# Substitutions in a minibinder against PilT

The target was the twitching motility protein PilT from Clostridia.

Target sequence: MVKLISGKMGSGKTKRIIQLANEAMEKSAGHVVFIDDDKRHMYDLKHDLRFISMADYPVTSISEFLGFVCGVISNDYDIEHIFIDGLCKVMDCKVTQTPEFVSKLEEISKRYDISFIATISCDELPSELDGYLI

Starting binder sequence: SLEKDLIKAIAAYYKLLRLMRKLSRRGQSLLHGAIYEALQNGEPVDPEEIRERFRREGVDLSEEEAEELAEAIYELLEGLEAIRRRRERRRRR

The two are predicted to dock like this:
């Protein structure tokens, strides 16, 4: 399944997704991956959690980011949860592209039985995504 | 065997990492895109199609480089299929 946390910049989305990732580490039988656009929040996460900074991986499109995610999955067959802080920040995309992005994440989630939770900074979330909000 | 397929997936990933270090920044981006497209198509990975895709974006690959990338992508896709089957089997239990 895919779930979203949306809101304006500074609304506490990052702290909330970090809290959820740390809780998943305590409860999950499988592995937890956290993807962010840089390393600013790495030390707020439990040390056994796999942190990935997209600053280290030059992707420029939704398709390229999803290919990167597939590479991550291929390297660790026990991933249960992937957290993405800043869905549009991990590569430069517009909020209007997020329905396509989430639809493709849902395909990956279903195919490999992996839970995705992502944040989106926006004033107005596309209405197609209302059903994913937590 | 499932375990052998999962080990192959890890090896394919590290092979891709080594190949990626030889590529320009644009080449690395194109490699990630090629992985996703190959997953979506479900077809054998053709080295010449990879070479053409990279050329259209200004990245020249030798025939050998394109063959190495195609093989690594194919092996990674086989590993991803093994992971999918492992997850499906666990759900049924």
């Amino acid at each position: 399944m895919v779930k979203l946390i949306s809101g304006k910049m500074g609304s506490g989305k990052t702290k909330r997704i970090i809290q959820l990732a740390n809780e998943a580490m305590e409860k999950s039988a499988g592995h937890v991956v956290f993807i962010d656009d840089d390393k600013r929040h790495m030390y707020d996460l439990k040390h056994d959690l796999r942190f990935i900074s997209m600053a280290d991986y030059p992707v420029t499109s939704i398709s390229e980011f999803l290919g990167f995610v597939c590479g991550v999955i291929s390297n660790d067959y026990d991933i249960e949860h992937i957290f993405i802080d800043g869905l549009c920040k991990v590569m430069d995309c517009k909020v209007t592209q997020t329905p396509e992005f989430v639809s493709k994440l849902e395909e990956i989630s279903k195919r490999y039985d992996i839970s995705f939770i992502a944040t989106i900074s926006c004033d107005e979330l596309p209405s197609e995504l209302d059903g994913y909000l937590i | 065997s499932l375990e052998k397929d999962l080990i192959k997936a890890i090896a394919a990933y590290y092979k891709l990492l080594r190949l990626m270090r030889k590529l320009s920044r644009r080449g690395q981006s194109l490699l990630h895109g090629a992985i996703y497209e190959a997953l979506q198509n479900g077809e054998p990975v053709d080295p010449e199609e990879i070479r053409e895709r990279f050329r259209r974006e200004g990245v020249d690959l030798s025939e050998e480089e394109a063959e190495e990338l195609a093989e690594a992508i194919y092996e990674l896709l086989e590993g991803l299929e093994a992971i999918r089957r492992r997850r499906e089997r666990r759900r049924r239990r």

All structures and changes in binding came from prediction, and none was measured.

## S29G

The prediction was that S29G strengthened binding relative to the starting design. In helix 2 of the binder, S29 had formed a hydrogen bond to the backbone of target P58. Glycine gave up that bond and only grazed target P58 and E64. Removing the side chain may have let the helix settle more comfortably against the target, although the contacts alone did not explain the gain. This variant became the working design.

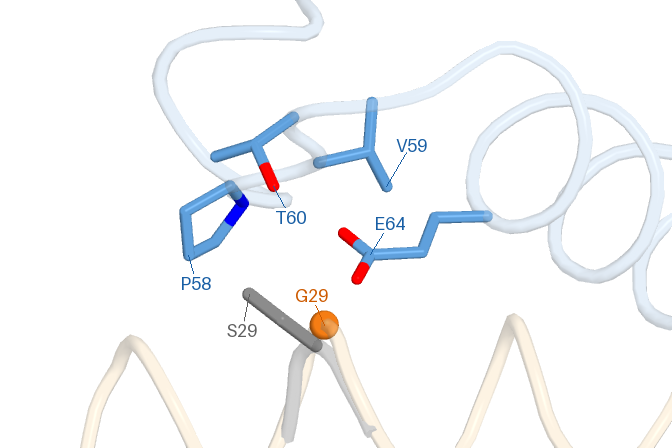
S29G near target P58, V59, T60 and E64, with the old side chain in gray, the new residue in orange and the target residues in blue. These views use one predicted model apiece and draw its polar contacts as dashes; a bond that most other predictions lack is treated as absent in the text.

## L80I

L80I made predicted binding much weaker. In binder helix 4, L80 had nestled against a largely hydrophobic patch formed by target C70, I73, S74 and Y112. With isoleucine, the binder could not be placed reliably on the target. The two side chains are equal in size, but isoleucine branches at the β-carbon, next to the backbone, which suggested that shape mattered here as well as hydrophobicity. L80 was retained.

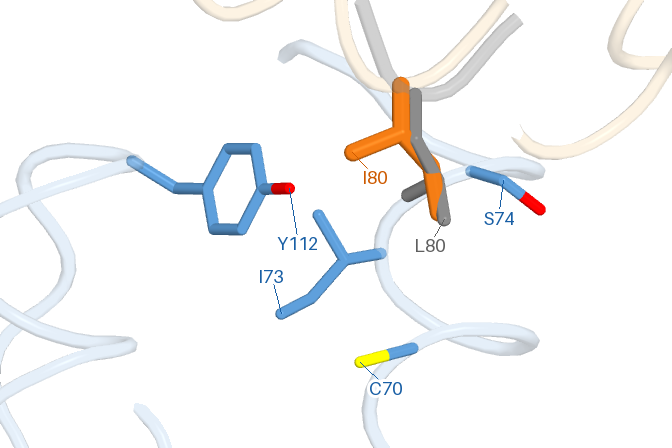
L80I with target C70, I73, S74 and Y112.

## L80V

For the L80V variant, computed binding showed a large loss relative to the working design. No dependable bound arrangement emerged to show what became of the leucine's contacts with target C70, I73, S74 and Y112. Valine is β-branched like isoleucine, and also shorter, so it plausibly lacked the reach to fill this patch. Both residues also favor helices less than leucine does. The substitution was discarded.

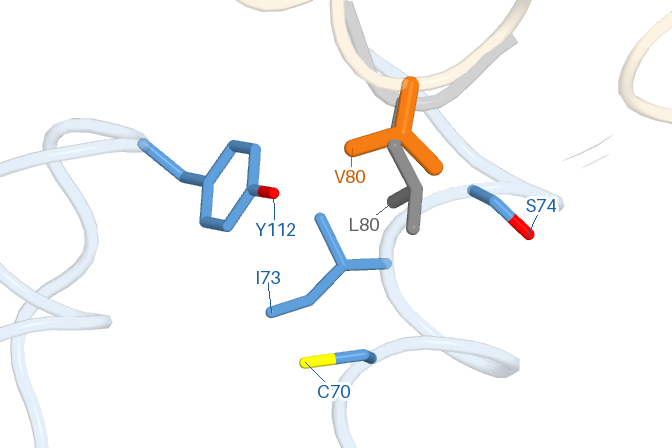
L80V beside target C70, I73, S74 and Y112.

## Y36N and L80Y

Together, Y36N and L80Y were predicted to give a much looser binder. Y36, in binder helix 2, had rested against target S63, L66 and K104, while L80 had occupied the patch around target I73. The modelled complex was too uncertain to assign contacts to either new residue. Asparagine may have removed needed packing surface, and tyrosine may have crowded the leucine site, but their effects could not be separated. Neither was kept.

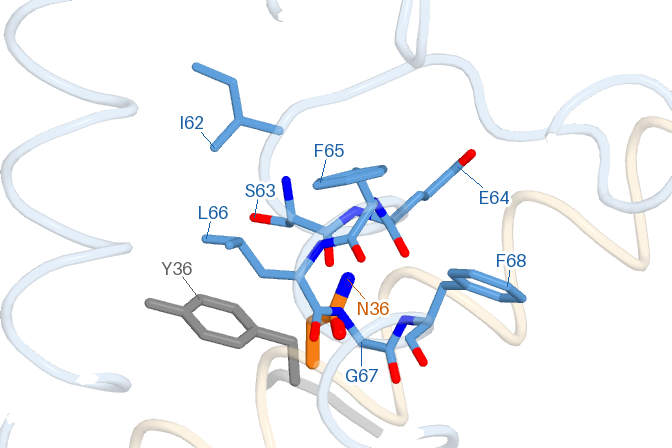
Y36N, with the variant superimposed on the earlier design's pose, near target S63, L66 and G67.

## Y13M

The calculation indicated that Y13M weakened binding. In binder helix 1, Y13 had lain against target G71 and N75, whereas methionine reached only N75. A glycine leaves an open spot on a helix surface that a broad aromatic ring can cover, and the narrower, more flexible methionine apparently did not cover this one. The working design kept Y13.

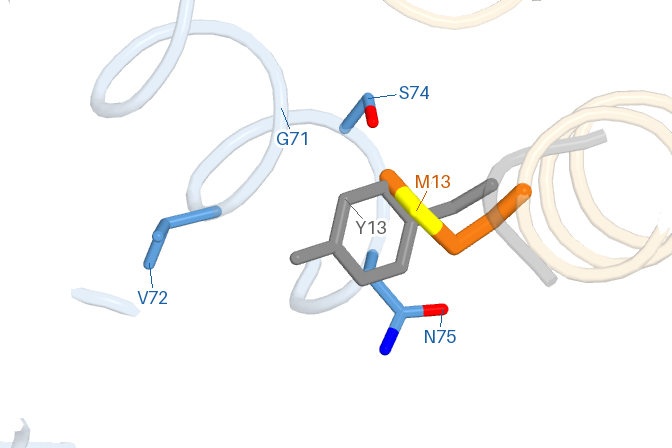
Y13M with target G71, V72, S74 and N75.

## Y36R

Y36R made modelled binding far weaker. Where tyrosine had met target S63, L66 and K104, arginine yielded no trustworthy placement of the binder. An aromatic ring can pack against both a leucine and the aliphatic stem of a lysine, so loss of that surface was a plausible cause. A positive charge near target K104 may have added to the penalty. Y36 stayed.

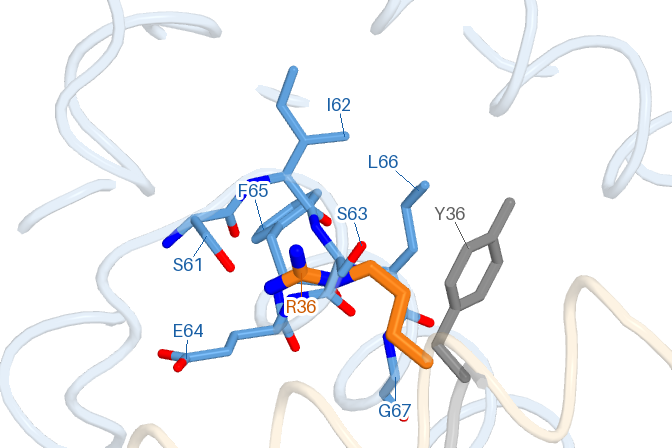
Y36R, overlaid on the earlier design's pose, near target S63, E64, L66 and G67.

## I10R

When binding was computed for the I10R variant, the result was a gain over the working design. I10, in binder helix 1, had packed against target N75, while arginine made only glancing contact with target S74, N75 and Y77. A long polar side chain may have suited these polar neighbors better, but no new hydrogen bond or salt bridge accounted for the result. I10R was carried forward alongside S29G.

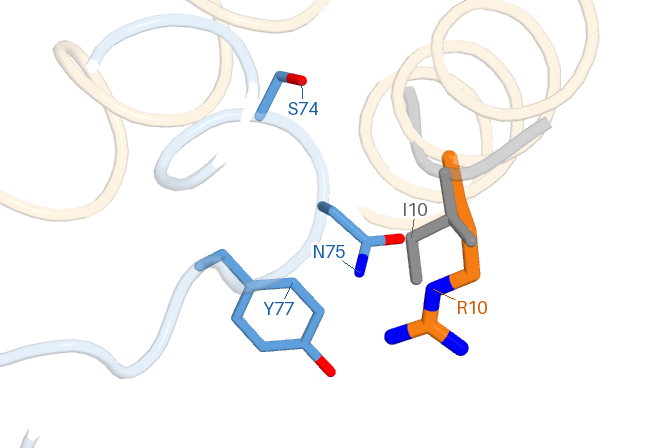
I10R beside target S74, N75 and Y77.

## H32Y

H32Y was predicted to give a tighter binder than the working design. In binder helix 2, H32 had contacted target E64, G67 and F68. Tyrosine preserved those contacts and also reached V59 in the adjoining target loop. The larger ring probably buried more nonpolar surface while still presenting a flat face to the target helix at G67. H32Y joined the working design.

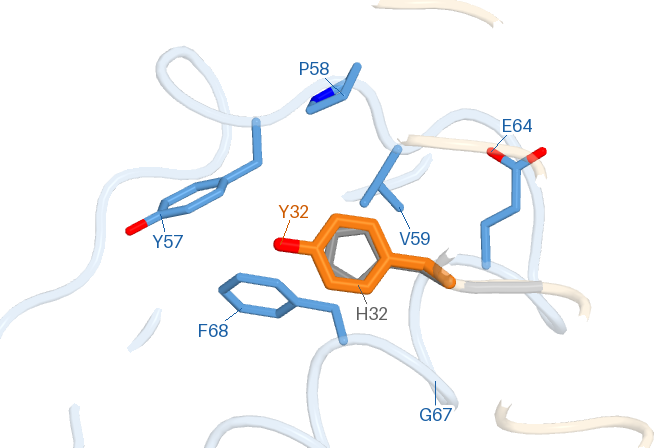
H32Y among target V59, E64, G67 and F68.

## Y32I

The prediction for Y32I was that it greatly weakened binding. Binder Y32 had spanned target V59, E64, G67 and F68, and with isoleucine the binder's position became uncertain. Histidine and tyrosine had both packed at this site, which suggested that it favored a flat ring over a compact, branched aliphatic group. The tyrosine was retained.

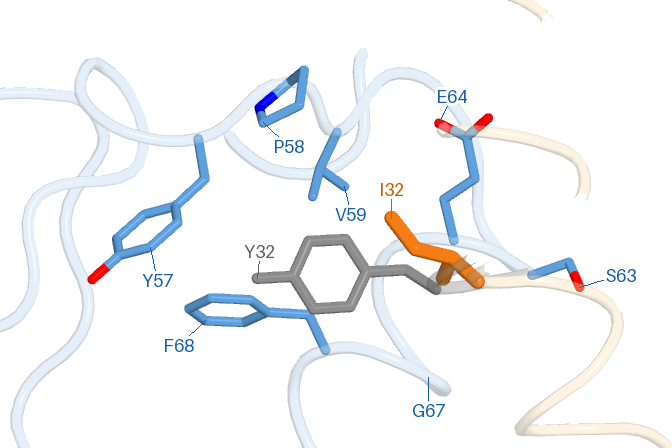
Y32I with target V59, E64, G67 and F68.

## L6I

L6I made essentially no difference to predicted binding. At this position in binder helix 1, both leucine and isoleucine leaned on target Y77. Elsewhere, binder L2 gained contact with target Y77 and binder I35 with target G67, without evident benefit. Position 6 thus appeared less sensitive to branching than position 80. The working design kept L6.

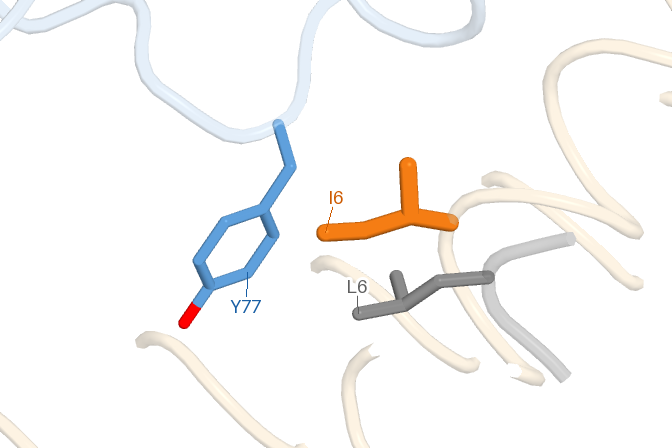
L6I next to target Y77.

## L76I and R87K

For the variant combining L76I and R87K, modelled binding showed a gain over the working design. Both positions lay in binder helix 4. L76 had packed against target S74, which isoleucine only brushed. R87 had hydrogen-bonded to the backbone of target Y77, I79 and Y112 and had also packed against Y112. Lysine kept the bond to I79 and the packing against Y112, and it added contact with target D113.

A positive side chain seemed well suited to these backbone carbonyls and the nearby aspartate. The contacts did not make clear why the pair fared better, however, and neither substitution could be credited alone. Both were carried forward.

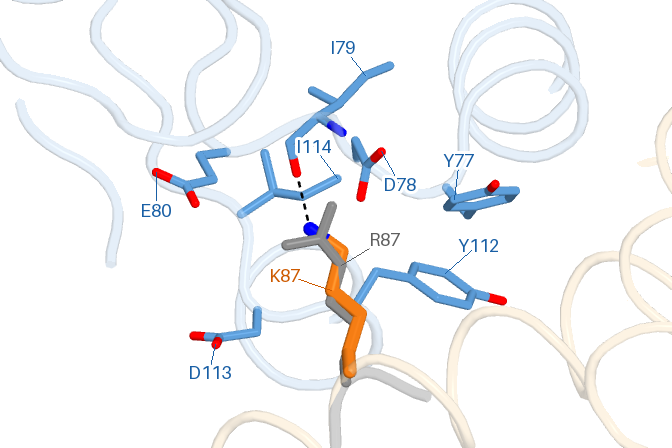
R87K near target Y77, I79, Y112 and D113.

## Y32K and K87Q

Y32K with K87Q was computed to give a much looser binder. Binder K32 still met target E64, G67 and F68 but lost V59. Binder Q87 hydrogen-bonded to the backbone of target Y77 instead of I79, and it stayed against Y112 while losing D113.

Other contacts shifted as well. Binder L39 left target R111, and binder R90 lost its salt bridge to target E80. Binder R26 gained a hydrogen bond to target T60 and binder E81 a salt bridge to target R111, but binder R84 came close to the like charge of R111. The loss could have reflected the missing ring at position 32, the missing charge at position 87, or both. Neither substitution was adopted.

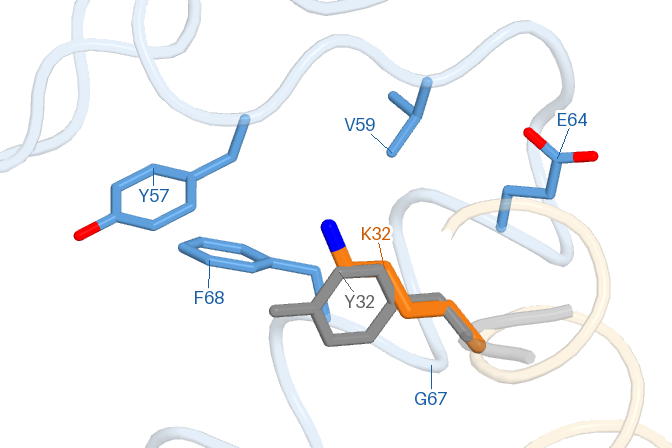
Y32K with target Y57, V59, E64, G67 and F68.

## R25H

The calculation suggested that R25H left binding about unchanged. In binder helix 2, arginine and histidine each rested on target P58, so that contact did not appear to require arginine. Target R111 gained a salt bridge with binder E81 and lost its packing with binder L39, changes that may have offset each other. R25 was kept.

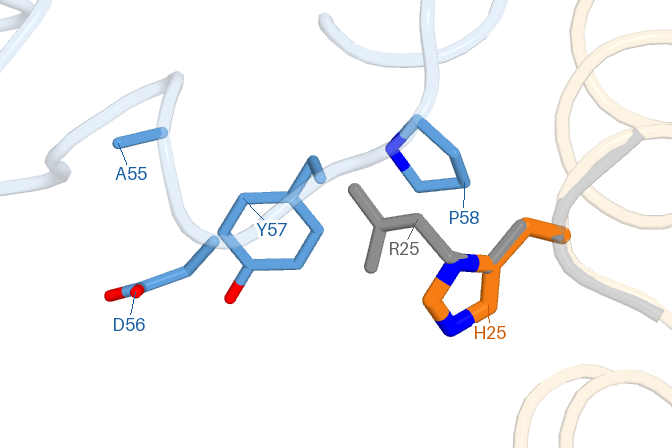
R25H beside target A55, D56, Y57 and P58.

## Y36V

Y36V made predicted binding much weaker. The variant had no well-defined bound position, and valine was probably too short to span target S63, L66 and K104 as tyrosine had. Since both a small hydrophobic residue and the long, charged arginine had fared poorly as single substitutions, the site appeared to depend on the size and shape of tyrosine. The working design was unchanged.

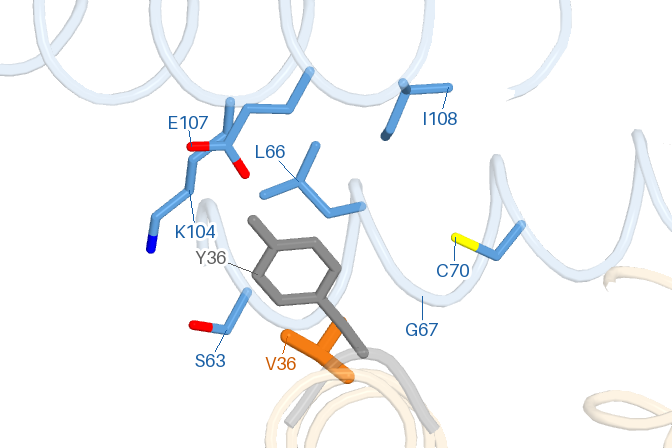
Y36V among target S63, L66, C70, K104 and I108.

## R91K

Binding computed for the R91K variant was roughly on a par with the working design. Near the end of binder helix 4, R91 had made only marginal contact with target D113, and lysine packed against it more fully. The closer contact brought no clear advantage, perhaps because the position was peripheral and its charge was conserved. R91 remained.

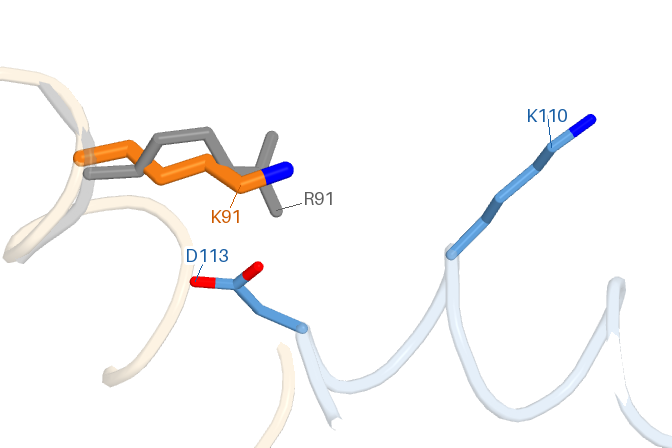
R91K with target K110 and D113.

## Y13R

Y13R was predicted to produce a far looser binder. Like methionine, arginine kept the contact with target N75 but lost the one with G71. Binder L39 also parted from target R111. The shared loss supported the inference that covering G71 mattered, and the cost of partly burying a charge may have made the penalty larger for arginine. Y13 was retained.

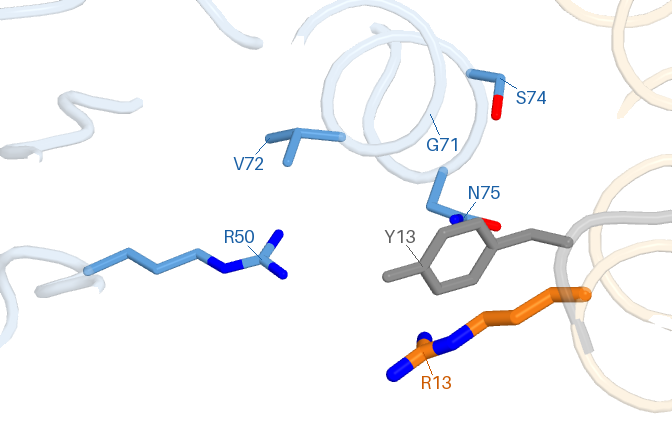
Y13R near target R50, G71, S74 and N75.

## A9L and R10K

The prediction was that A9L and R10K together weakened binding. In binder helix 1, leucine packed against target S74, which A9 had only skimmed. Lysine lost the light contact of R10 with target N75 and found no consistent partner. Binder I76 also gained packing against target S74, but binder Y13 lost target G71. Added bulk at position 9 may have displaced the tyrosine, although a contribution from R10K could not be excluded. Neither substitution was kept.

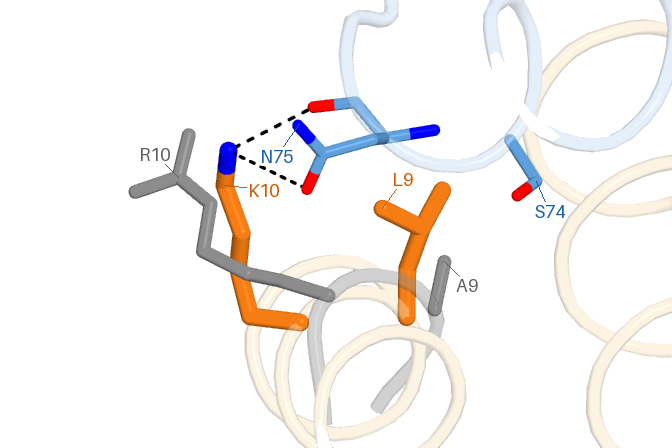
A9L and R10K beside target S74 and N75.

## The design with I10R, S29G, H32Y, L76I and R87K

The best design overall carried I10R, S29G, H32Y, L76I and R87K. Its predicted binding was far better than that of the starting design, and its interface was modelled with confidence.

Final binder sequence: SLEKDLIKARAAYYKLLRLMRKLSRRGQGLLYGAIYEALQNGEPVDPEEIRERFRREGVDLSEEEAEELAEAIYEILEGLEAIRRRKERRRRR

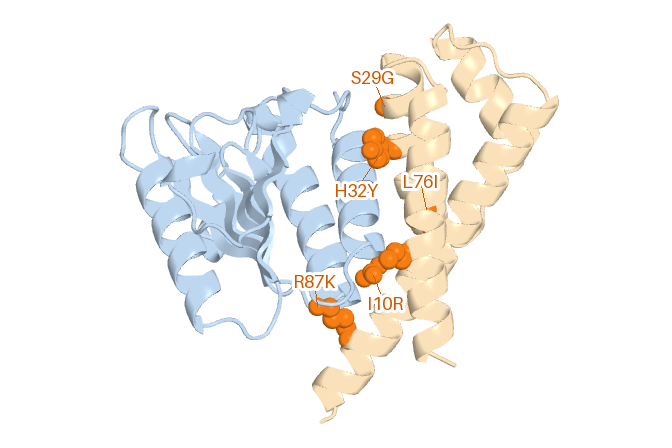
The whole final complex, with the target in pale blue, the binder in pale orange and the side chains that differ from the start as orange spheres.

## What the predictions favored against PilT

The predictions favored aromatic and hydrophobic packing along the target helix that includes S63 through N75, carried chiefly by binder positions 13, 32, 36 and 80. Tyrosine was preferred at position 13 over target G71 and N75, at position 32 across target V59, E64, G67 and F68, and at position 36 against target S63, L66 and K104. Leucine was preferred at position 80, against target C70, I73, S74 and Y112.

Positive side chains on binder helix 4 complemented the acidic target loops: R86 paired with target D78, R90 paired with target E80, and K87 met the backbone of target I79 and lay against D113. Their individual contributions were not isolated. Glycine at binder position 29 and arginine at position 10 were also favored despite sparse contacts, while positions 6, 25 and 91 tolerated the replacements tried.

The predictions argued against β-branched residues at binder position 80, nonaromatic replacements for the three tyrosines, and changes that drew binder Y13 away from target G71.